Q: The target is Putative ubiquitin-conjugating enzyme E2 N-like.

Target sequence: MAELPHRIIKETQRLLAEPVPGIKAEPDESNARYFHVVIAGESKDSPFEGGTFKRELLLAEEYPMAAPKVRFMTKIYHPNVDKLERISLDILKDKWSPALQIRTVLLSIQALLNAPNPDDPLANDVVEQWKTNEAQAIETARAWTRLYAMNSI

Starting binder sequence: SEEEARRLAEEFLRAVEIMAKIAARLEEATGSREAASEMLREEVEDLVEDYAENPELKELVLEALEKEPEFKNERERELYEQGVEEAKEFFERQ

In silico complex, binder last:
């Protein structure tokens, strides 16, 4: 089997020793290239409060020359999710830089999750709902948090 | 080789650009200019530490950092300029 690059060892140690607040990231016991990531929902006054948003990161053989692959994402009703998804896709595709670390990717996702901004000019069904019927959008977001981000069954 | 060093310098520049854009989003999320600046400073410092061991790379990175990417708004541009100045400072201390 291919040996684990020193860079992955270093980044994993850094993540465990200096975790990003609100994010739990741990390597899988059986596969050191596979990460279980949980991003906590915003507390107090947030429709995402109490939710945990799970992601799975896989570091391909070419990492860090290739971006991490993201698998399984807890659904969220969020006005910037499409923008968050595009940023993640850009970083994972032709915008990736081998100088970026897993921690930097997680920080970008966290920042967008915690900054709902319905005034973004991008067309988006969630954004339109948030701007035209905020109370209903928040109720939907809270319902999705309960349905998708707290469902342990 | 010089070709490899130039490629690594371009990777560095792209990372600083992306970090500045992330910092701008953090500022929007928190309403805190100080938190965004500190995040950017910390990320740039870590980046420079990884790159500073190659003296040939240092010179190429400093040269490449004078280029200006396109930005969505003035705040992203300001944060990028902060990142550039901090990178230059950190390289000089290495």
């Amino acid at each position: 089997m291919a040996e684990l690059p020193h860079r992955i060892i270093k980044e994993t140690q850094r993540l465990l020793a200096e975790p990003v607040p609100g994010i739990k990231a741990e390597p899988d016991e059986s596969n050191a290239r596979y990460f279980h990531v949980v991003i906590a929902g915003e507390s107090k006054d947030s429709p995402f409060e109490g939710g945990t948003f799970k992601r799975e990161l896989l570091l391909a053989e070419e990492y860090p020359m290739a971006a991490p692959k993201v698998r399984f994402m807890t659904k969220i009703y969020h006005p910037n999710v499409d923008k968050l998804e595009r940023i993640s896709l850009d970083i994972l595709k032709d915008k990736w830089s081998p100088a970026l670390q897993i921690r930097t990717v997680l920080l970008s996702i966290q920042a967008l999750l915690n900054a709902p901004n319905p005034d973004d000019p991008l067309a988006n069904d969630v954004v339109e709902q948030w701007k035209t019927n905020e109370a209903q959008a928040i109720e939907t977001a809270r319902a999705w948090t309960r349905l998708y981000a707290m469902n342990s069954i | 080789s010089e070709e490899e060093a130039r490629r690594l310098a371009e990777e560095f520049l792209r990372a600083v650009e992306i970090m500045a854009k992330i910092a701008a989003r953090l500022e929007e999320a928190t309403g805190s200019r100080e938190a965004a600046s500190e995040m950017l400073r910390e990320e740039v410092e870590d980046l420079v530490e990884d790159y500073a061991e190659n003296p040939e790379l240092k010179e190429l990175v400093l040269e490449a950092l004078e280029k200006e990417p396109e930005f969505k708004n003035e705040r992203e541009r300001e944060l990028y300029e902060q990142g550039v100045e901090e990178a230059k400072e950190f390289f000089e201390r290495q």

A: All structures and binding effects here are computed predictions, not experimental measurements.

Q: What happens in the first trial, with R25P and E43N in the binder?

A: The pair is predicted to weaken binding greatly. In the starting design, R25 on helix 1 rests against target A111 and L112, while E43 on helix 2 forms a salt bridge with target R103, hydrogen-bonds to T104 and touches L107. The variant cannot be placed reliably. Proline may disrupt the helix, and asparagine removes a charge, but their effects are inseparable here. The starting design remains the reference, meaning the best so far.

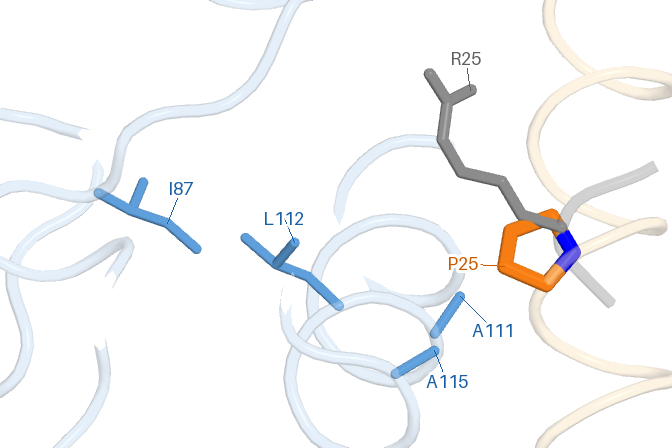
Binder R25P beside target A111, L112 and A115, with the old side chain gray, the new one orange and target residues blue. Each close-up shows one of several predicted models, with close polar atoms joined by dashes; the text follows the consensus of the predictions, so the two can differ.

Q: What about A29L with K72I?

A: Predicted binding is much weaker, so neither is kept. Binder A29 on helix 1 lies against target N114 and A115, whereas binder K72 is in a loop without lasting target contact. Leucine may be too bulky for the alanine's place, but there is no dependable pose to show this, and K72I could contribute.

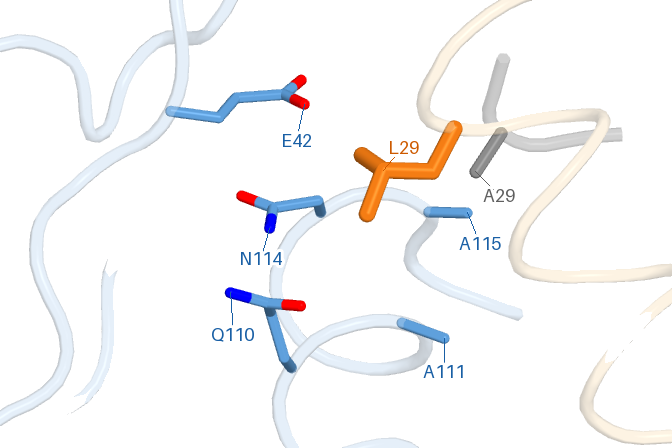
Binder A29L near target A111, N114 and A115.

Q: How do E11A and I22T, both on helix 1, fare?

A: Together they are predicted to strengthen binding, and this design becomes the reference. Binder A11 keeps the backbone hydrogen bond to target S97 but gives up the glutamate's contact with P98. Binder T22 retains isoleucine's packing against target L107 and S108, and its hydroxyl adds a hydrogen bond to S108, a plausible benefit, though neither substitution is isolated.

Elsewhere, binder E49 and E53 gain salt bridges to target R14 and K10, respectively. Binder A29 gains a backbone hydrogen bond to target S43, and binder D50 loses its bond to target Q101.

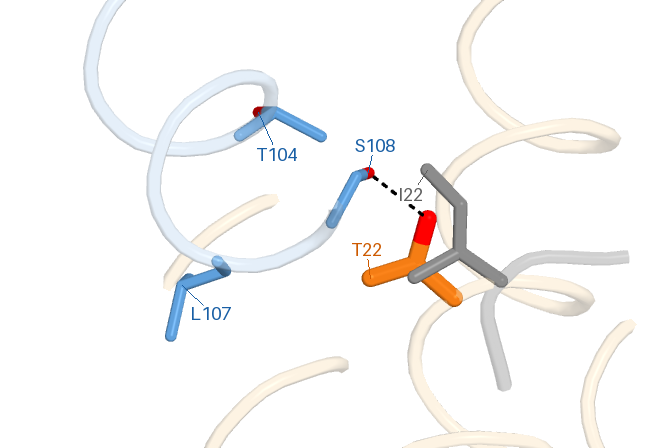
Binder I22T with target T104, L107 and S108.

Q: What comes of T22S and D46K?

A: They are predicted to weaken binding sharply, and the reference stands. Serine lacks the methyl group that binder T22 offers near target L107 and S108. Binder D46, on helix 2, contacts target R14 and forms a salt bridge with R103, so lysine would bring a positive charge beside two arginines. Repulsion is a reasonable guess, but no trustworthy pose emerges.

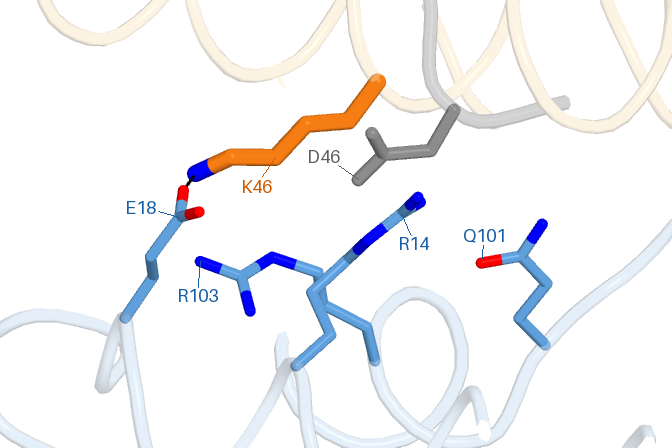
Binder D46K with target R14, Q101 and R103.

Q: And R25P alone?

A: It is predicted to weaken binding greatly and is dropped. In the reference, binder R25 lies against target A111 and L112 and hydrogen-bonds to the backbone of A115. The variant has no reliable placement. Proline is therefore damaging by itself, probably because it lacks both arginine's reach and the backbone NH that helps hold a helix together.

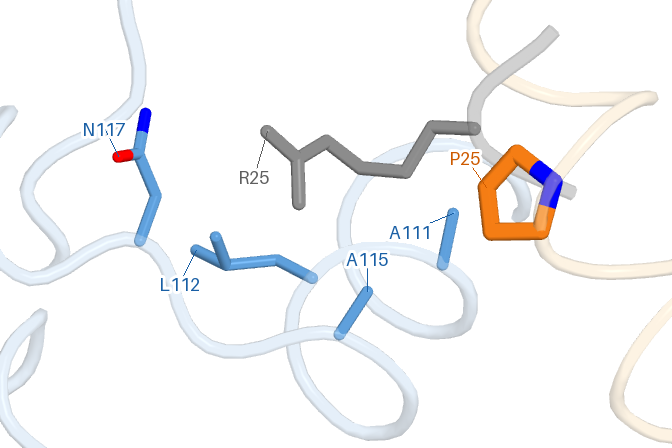
Binder R25P with target A111, L112, A115 and N117.

Q: What do D46S and K58R do?

A: Binding is predicted to strengthen, and both enter the reference. At binder position 46, serine trades aspartate's salt bridge with target R103 for hydrogen bonds to target R14 and Q101. Binder E42 now pairs with target R103, and binder D50 regains target Q101, though the bond from binder A29 to target S43 disappears. A small hydroxyl side chain may suit this polar patch. Binder position 58, on helix 3, has no steady target contact with either residue, but a contribution from it cannot be excluded.

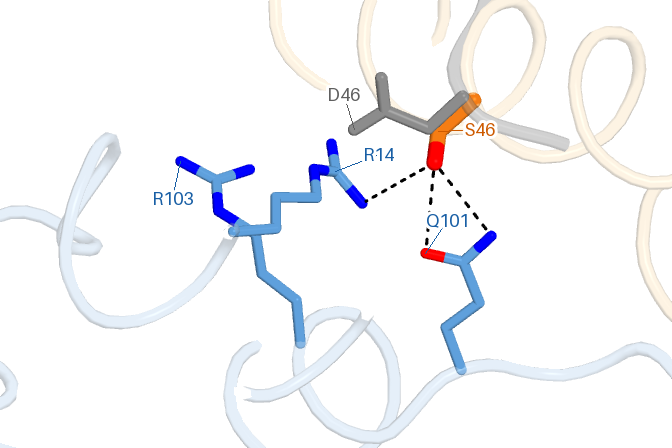
Binder D46S with target R14, Q101 and R103.

Q: How does A52S compare?

A: Predicted binding is essentially unchanged, so the reference keeps alanine. Neither residue at this helix 2 position engages the target consistently. Binder R14 no longer sits near the similarly charged target K95, with no evident benefit.

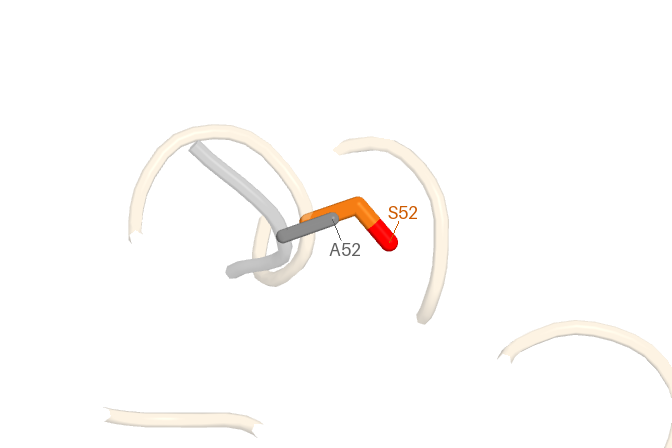
Binder A52S, with no target residue near enough to draw.

Q: What is the effect of T22L?

A: This substitution is predicted to weaken binding, and threonine stays. Leucine still meets target L107 and S108 but cannot make the side-chain hydrogen bond to S108. Farther along the helix, binder E28 and A29 lose touch with target A115 and N114, respectively. This suggests that threonine's hydroxyl and compact shape are worth more here than extra hydrophobic bulk.

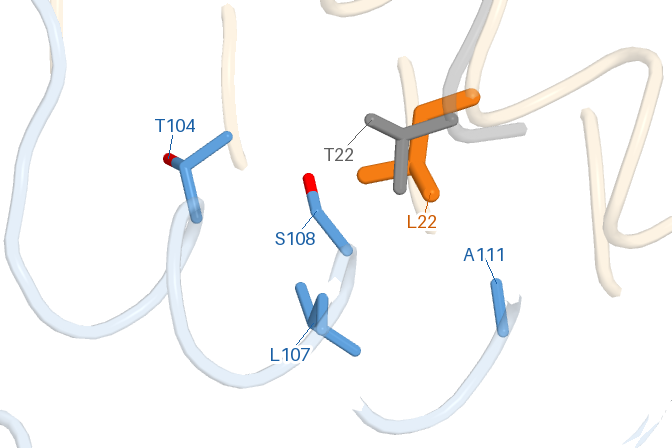
Binder T22L with target T104, L107, S108 and A111.

Q: What happens with A11G and A29Q?

A: Modelled binding weakens markedly, and both are discarded. Binder G11 preserves the backbone bond to target S97, although glycine tends to destabilize helices. Where binder A29 sat against target N114, glutamine only grazes target E42, A111 and N114. Binder L8 gains contact with target P98, but binder T22, R25 and E28 lose packing against target S108, L112 and A115, respectively. Helix 1 seems to sit differently, and either substitution could be responsible.

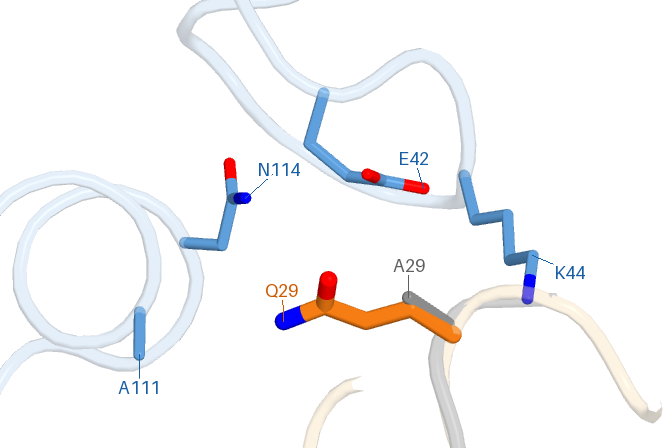
Binder A29Q near target E42, A111 and N114, with the old binder overlaid on the new pose.

Q: And A11R with A29G, at the same positions?

A: These are predicted to weaken binding, leaving the reference as it is. Binder R11 keeps the backbone bond to target S97 and adds contacts with M65 and P98. Binder G29 loses alanine's packing against target N114 and merely brushes A115. Losing that methyl group, or loosening the helix, may outweigh the new contacts, though the arginine could carry its own cost.

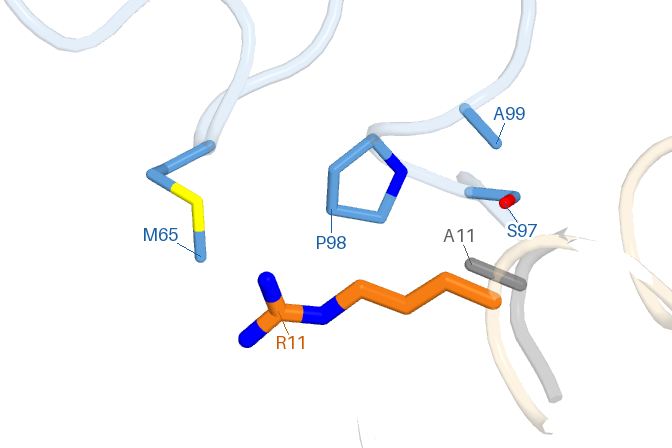
Binder A11R with target M65, S97 and P98.

Q: How does the trial with A11T and M39V turn out?

A: The prediction is weaker binding, so neither carries forward. Binder T11 retains the bond to target S97 and adds packing against P98 and A99. On helix 2, binder V39 touches target L107, as methionine did. The contacts do not explain the decline, although both new residues are beta-branched and generally less suited to helices.

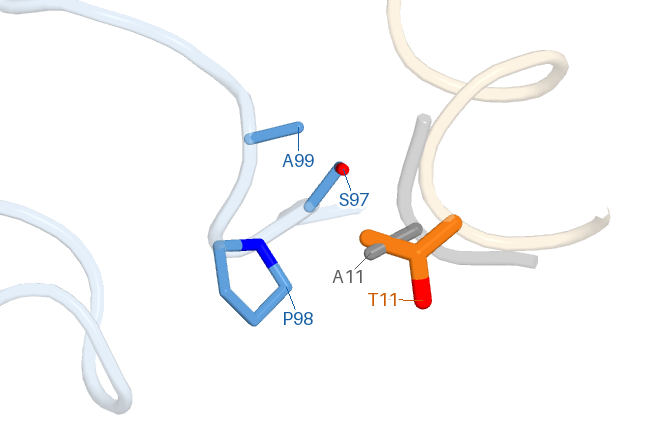
Binder A11T with target S97, P98 and A99.

Q: What does E28L do?

A: It is predicted to strengthen binding and joins the reference. On helix 1, glutamate lay against target A115, while leucine only skims it, so direct packing does not explain the gain. The benefit may be indirect: binder R14 gains a hydrogen bond to the backbone of target W96, and binder R25 reaches target N117. Binder R14 also leaves the vicinity of target K95, but that happens with A52S too, without improvement.

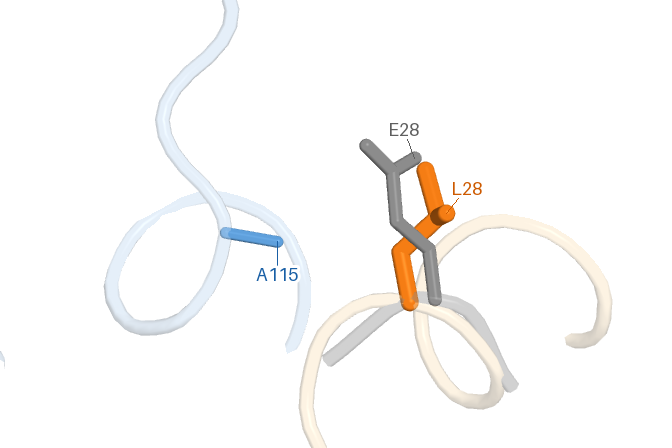
Binder E28L beside target A115.

Q: What about E43L?

A: A large weakening of binding is predicted, and glutamate stays. Leucine packs against target R103 and L107 but can form neither the salt bridge to R103 nor the hydrogen bond to T104. Binder E53 also loses its salt bridge with target K10. Hydrophobic contact appears to be a poor replacement for glutamate's polar interactions here.

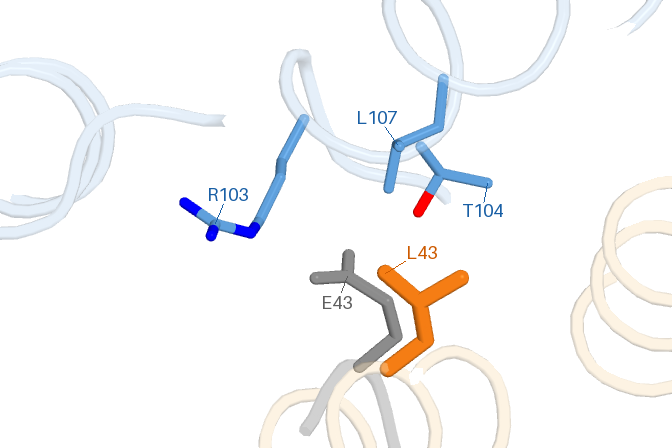
Binder E43L with target R103, T104 and L107.

Q: And E53A?

A: It leaves predicted binding about the same and is not adopted. Binder E53 pairs with target K10 from a loop, while alanine makes no persistent contact. That salt bridge seems dispensable, perhaps because binder D50 also pairs with the same lysine. Its loss is thus unlikely to explain the E43L result.

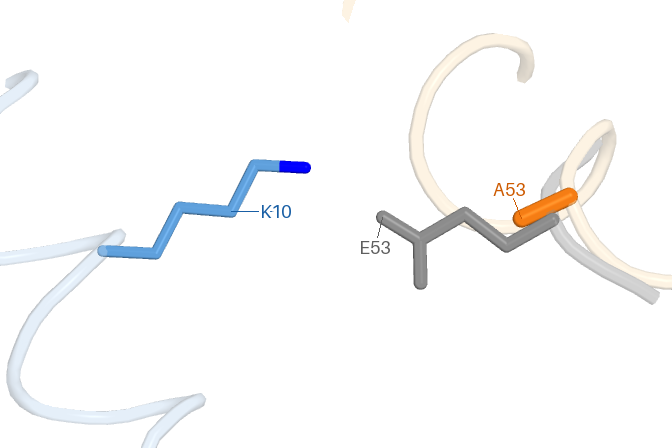
Binder E53A beside target K10.

Q: What follows from I18S with R25I?

A: The two are predicted to weaken binding substantially, so the reference holds. On helix 1, binder I18 spans target I91 and L100, while the small, polar serine reaches only L100. Binder I25 keeps target A111 and L112 but loses arginine's contacts with A115 and N117, including the backbone hydrogen bond. Binder A29 picks up target A115, and binder R14 loses its packing against target S97. Both substitutions reduce coverage, so both may matter.

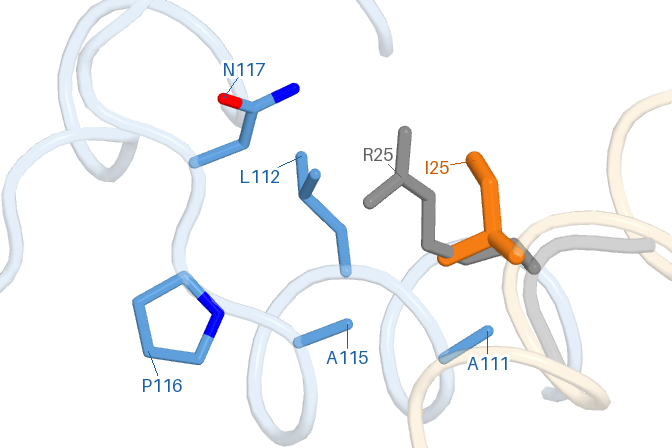
Binder R25I with target A111, L112, A115 and N117.

Q: How do I18V and R25T compare with the reference?

A: Binding is predicted to weaken, and neither is retained. Binder V18 preserves contact with target I91 and L100, but binder T25 reaches only target A111. The loss of arginine's reach is a likely cause. The milder decline than in the previous trial fits a preference for a hydrophobic residue at binder position 18, though position 25 differs too.

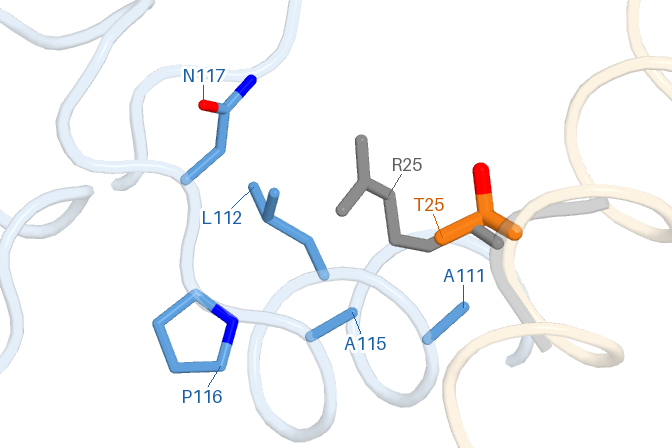
Binder R25T with target A111, L112, A115 and N117.

Q: What is the result of T22R and D50N?

A: Predicted binding weakens severely, and the pair is set aside. Arginine puts a long, charged chain where binder T22 fits against target L107 and S108. On helix 2, binder D50 pairs with target K10 and hydrogen-bonds to Q101, and asparagine removes its charge. Crowding and lost attraction are both plausible, but the variant has no credible pose to inspect.

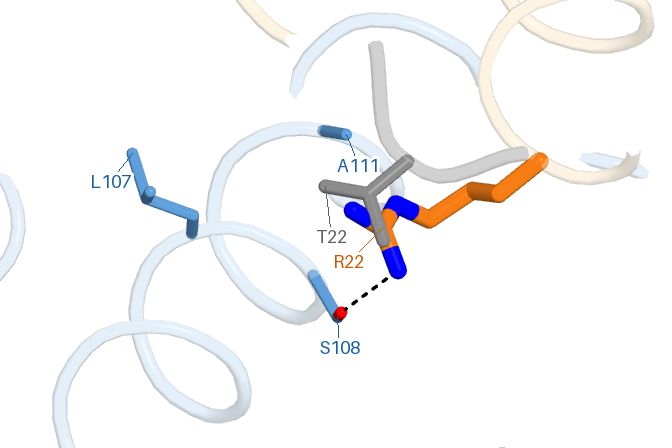
Binder T22R with target L107, S108 and A111.

Q: And M39L with E43Q?

A: They are predicted to weaken binding greatly, and the reference is unchanged. Binder L39 loses methionine's contact with target L107. Binder Q43 keeps the hydrogen bond to target T104 and the contact with L107, but not the salt bridge to R103. Binder L26 gains contact with target A111, while binder R14 loses its bond to target W96. Alongside E43L, this suggests that the negative charge matters, although M39L may share the cost.

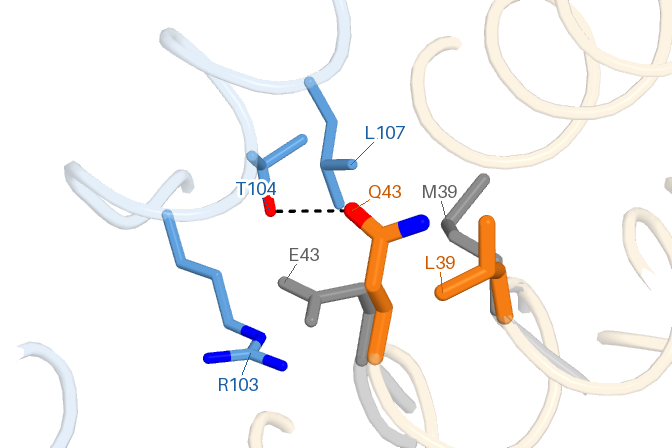
Binder E43Q and M39L with target R103, T104 and L107.

Q: Which design is best overall?

A: The one carrying E11A, I22T, E28L, D46S and K58R. It is predicted to bind far more strongly than the starting design, with a confidently modelled interface.

Its sequence: SEEEARRLAEAFLRAVEIMAKTAARLELATGSREAASEMLREEVESLVEDYAENPELRELVLEALEKEPEFKNERERELYEQGVEEAKEFFERQ

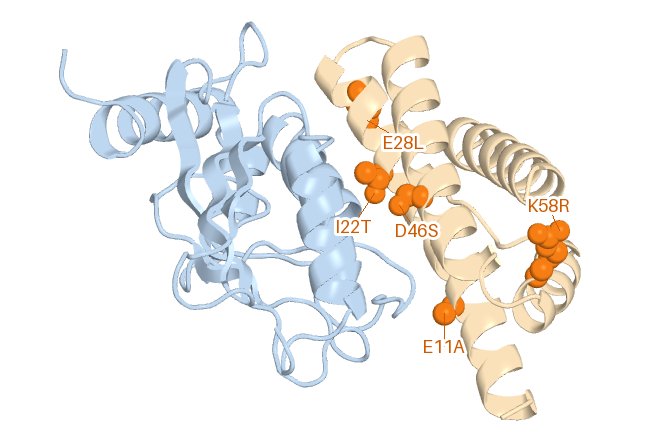
The whole final complex, with the target pale blue, the binder pale orange and side chains that differ from the start as orange spheres.

Q: What does this target want from a binder?

A: The predictions favor two helices that combine compact packing with well-placed polar groups. On binder helix 1, they favor alanine at 11, whose backbone bonds to target S97, and a hydrophobic residue at 18 against target I91 and L100. Threonine at 22 offers packing and a hydrogen bond to target S108, arginine at 25 stretches from target A111 to N117, and alanine at 29 fits against target N114. Leucine is preferred to glutamate at 28, despite little direct contact.

On helix 2, they favor glutamate at 43 facing target R103 and T104, with serine at 46 bonding to target R14 and Q101. Binder M39, E42 and D50 add contacts with target L107, R103 and K10, respectively, while binder A15, L47 and Y51 gather around target A99. Several of these preferences rest on paired substitutions or on contacts alone.

The clearest things to avoid in the binder are proline at 25, leucine at 22 and loss of the glutamate at 43. The paired trials also caution against glycine in helix 1, shorter side chains at 25, serine at 18 and a positive charge at 46.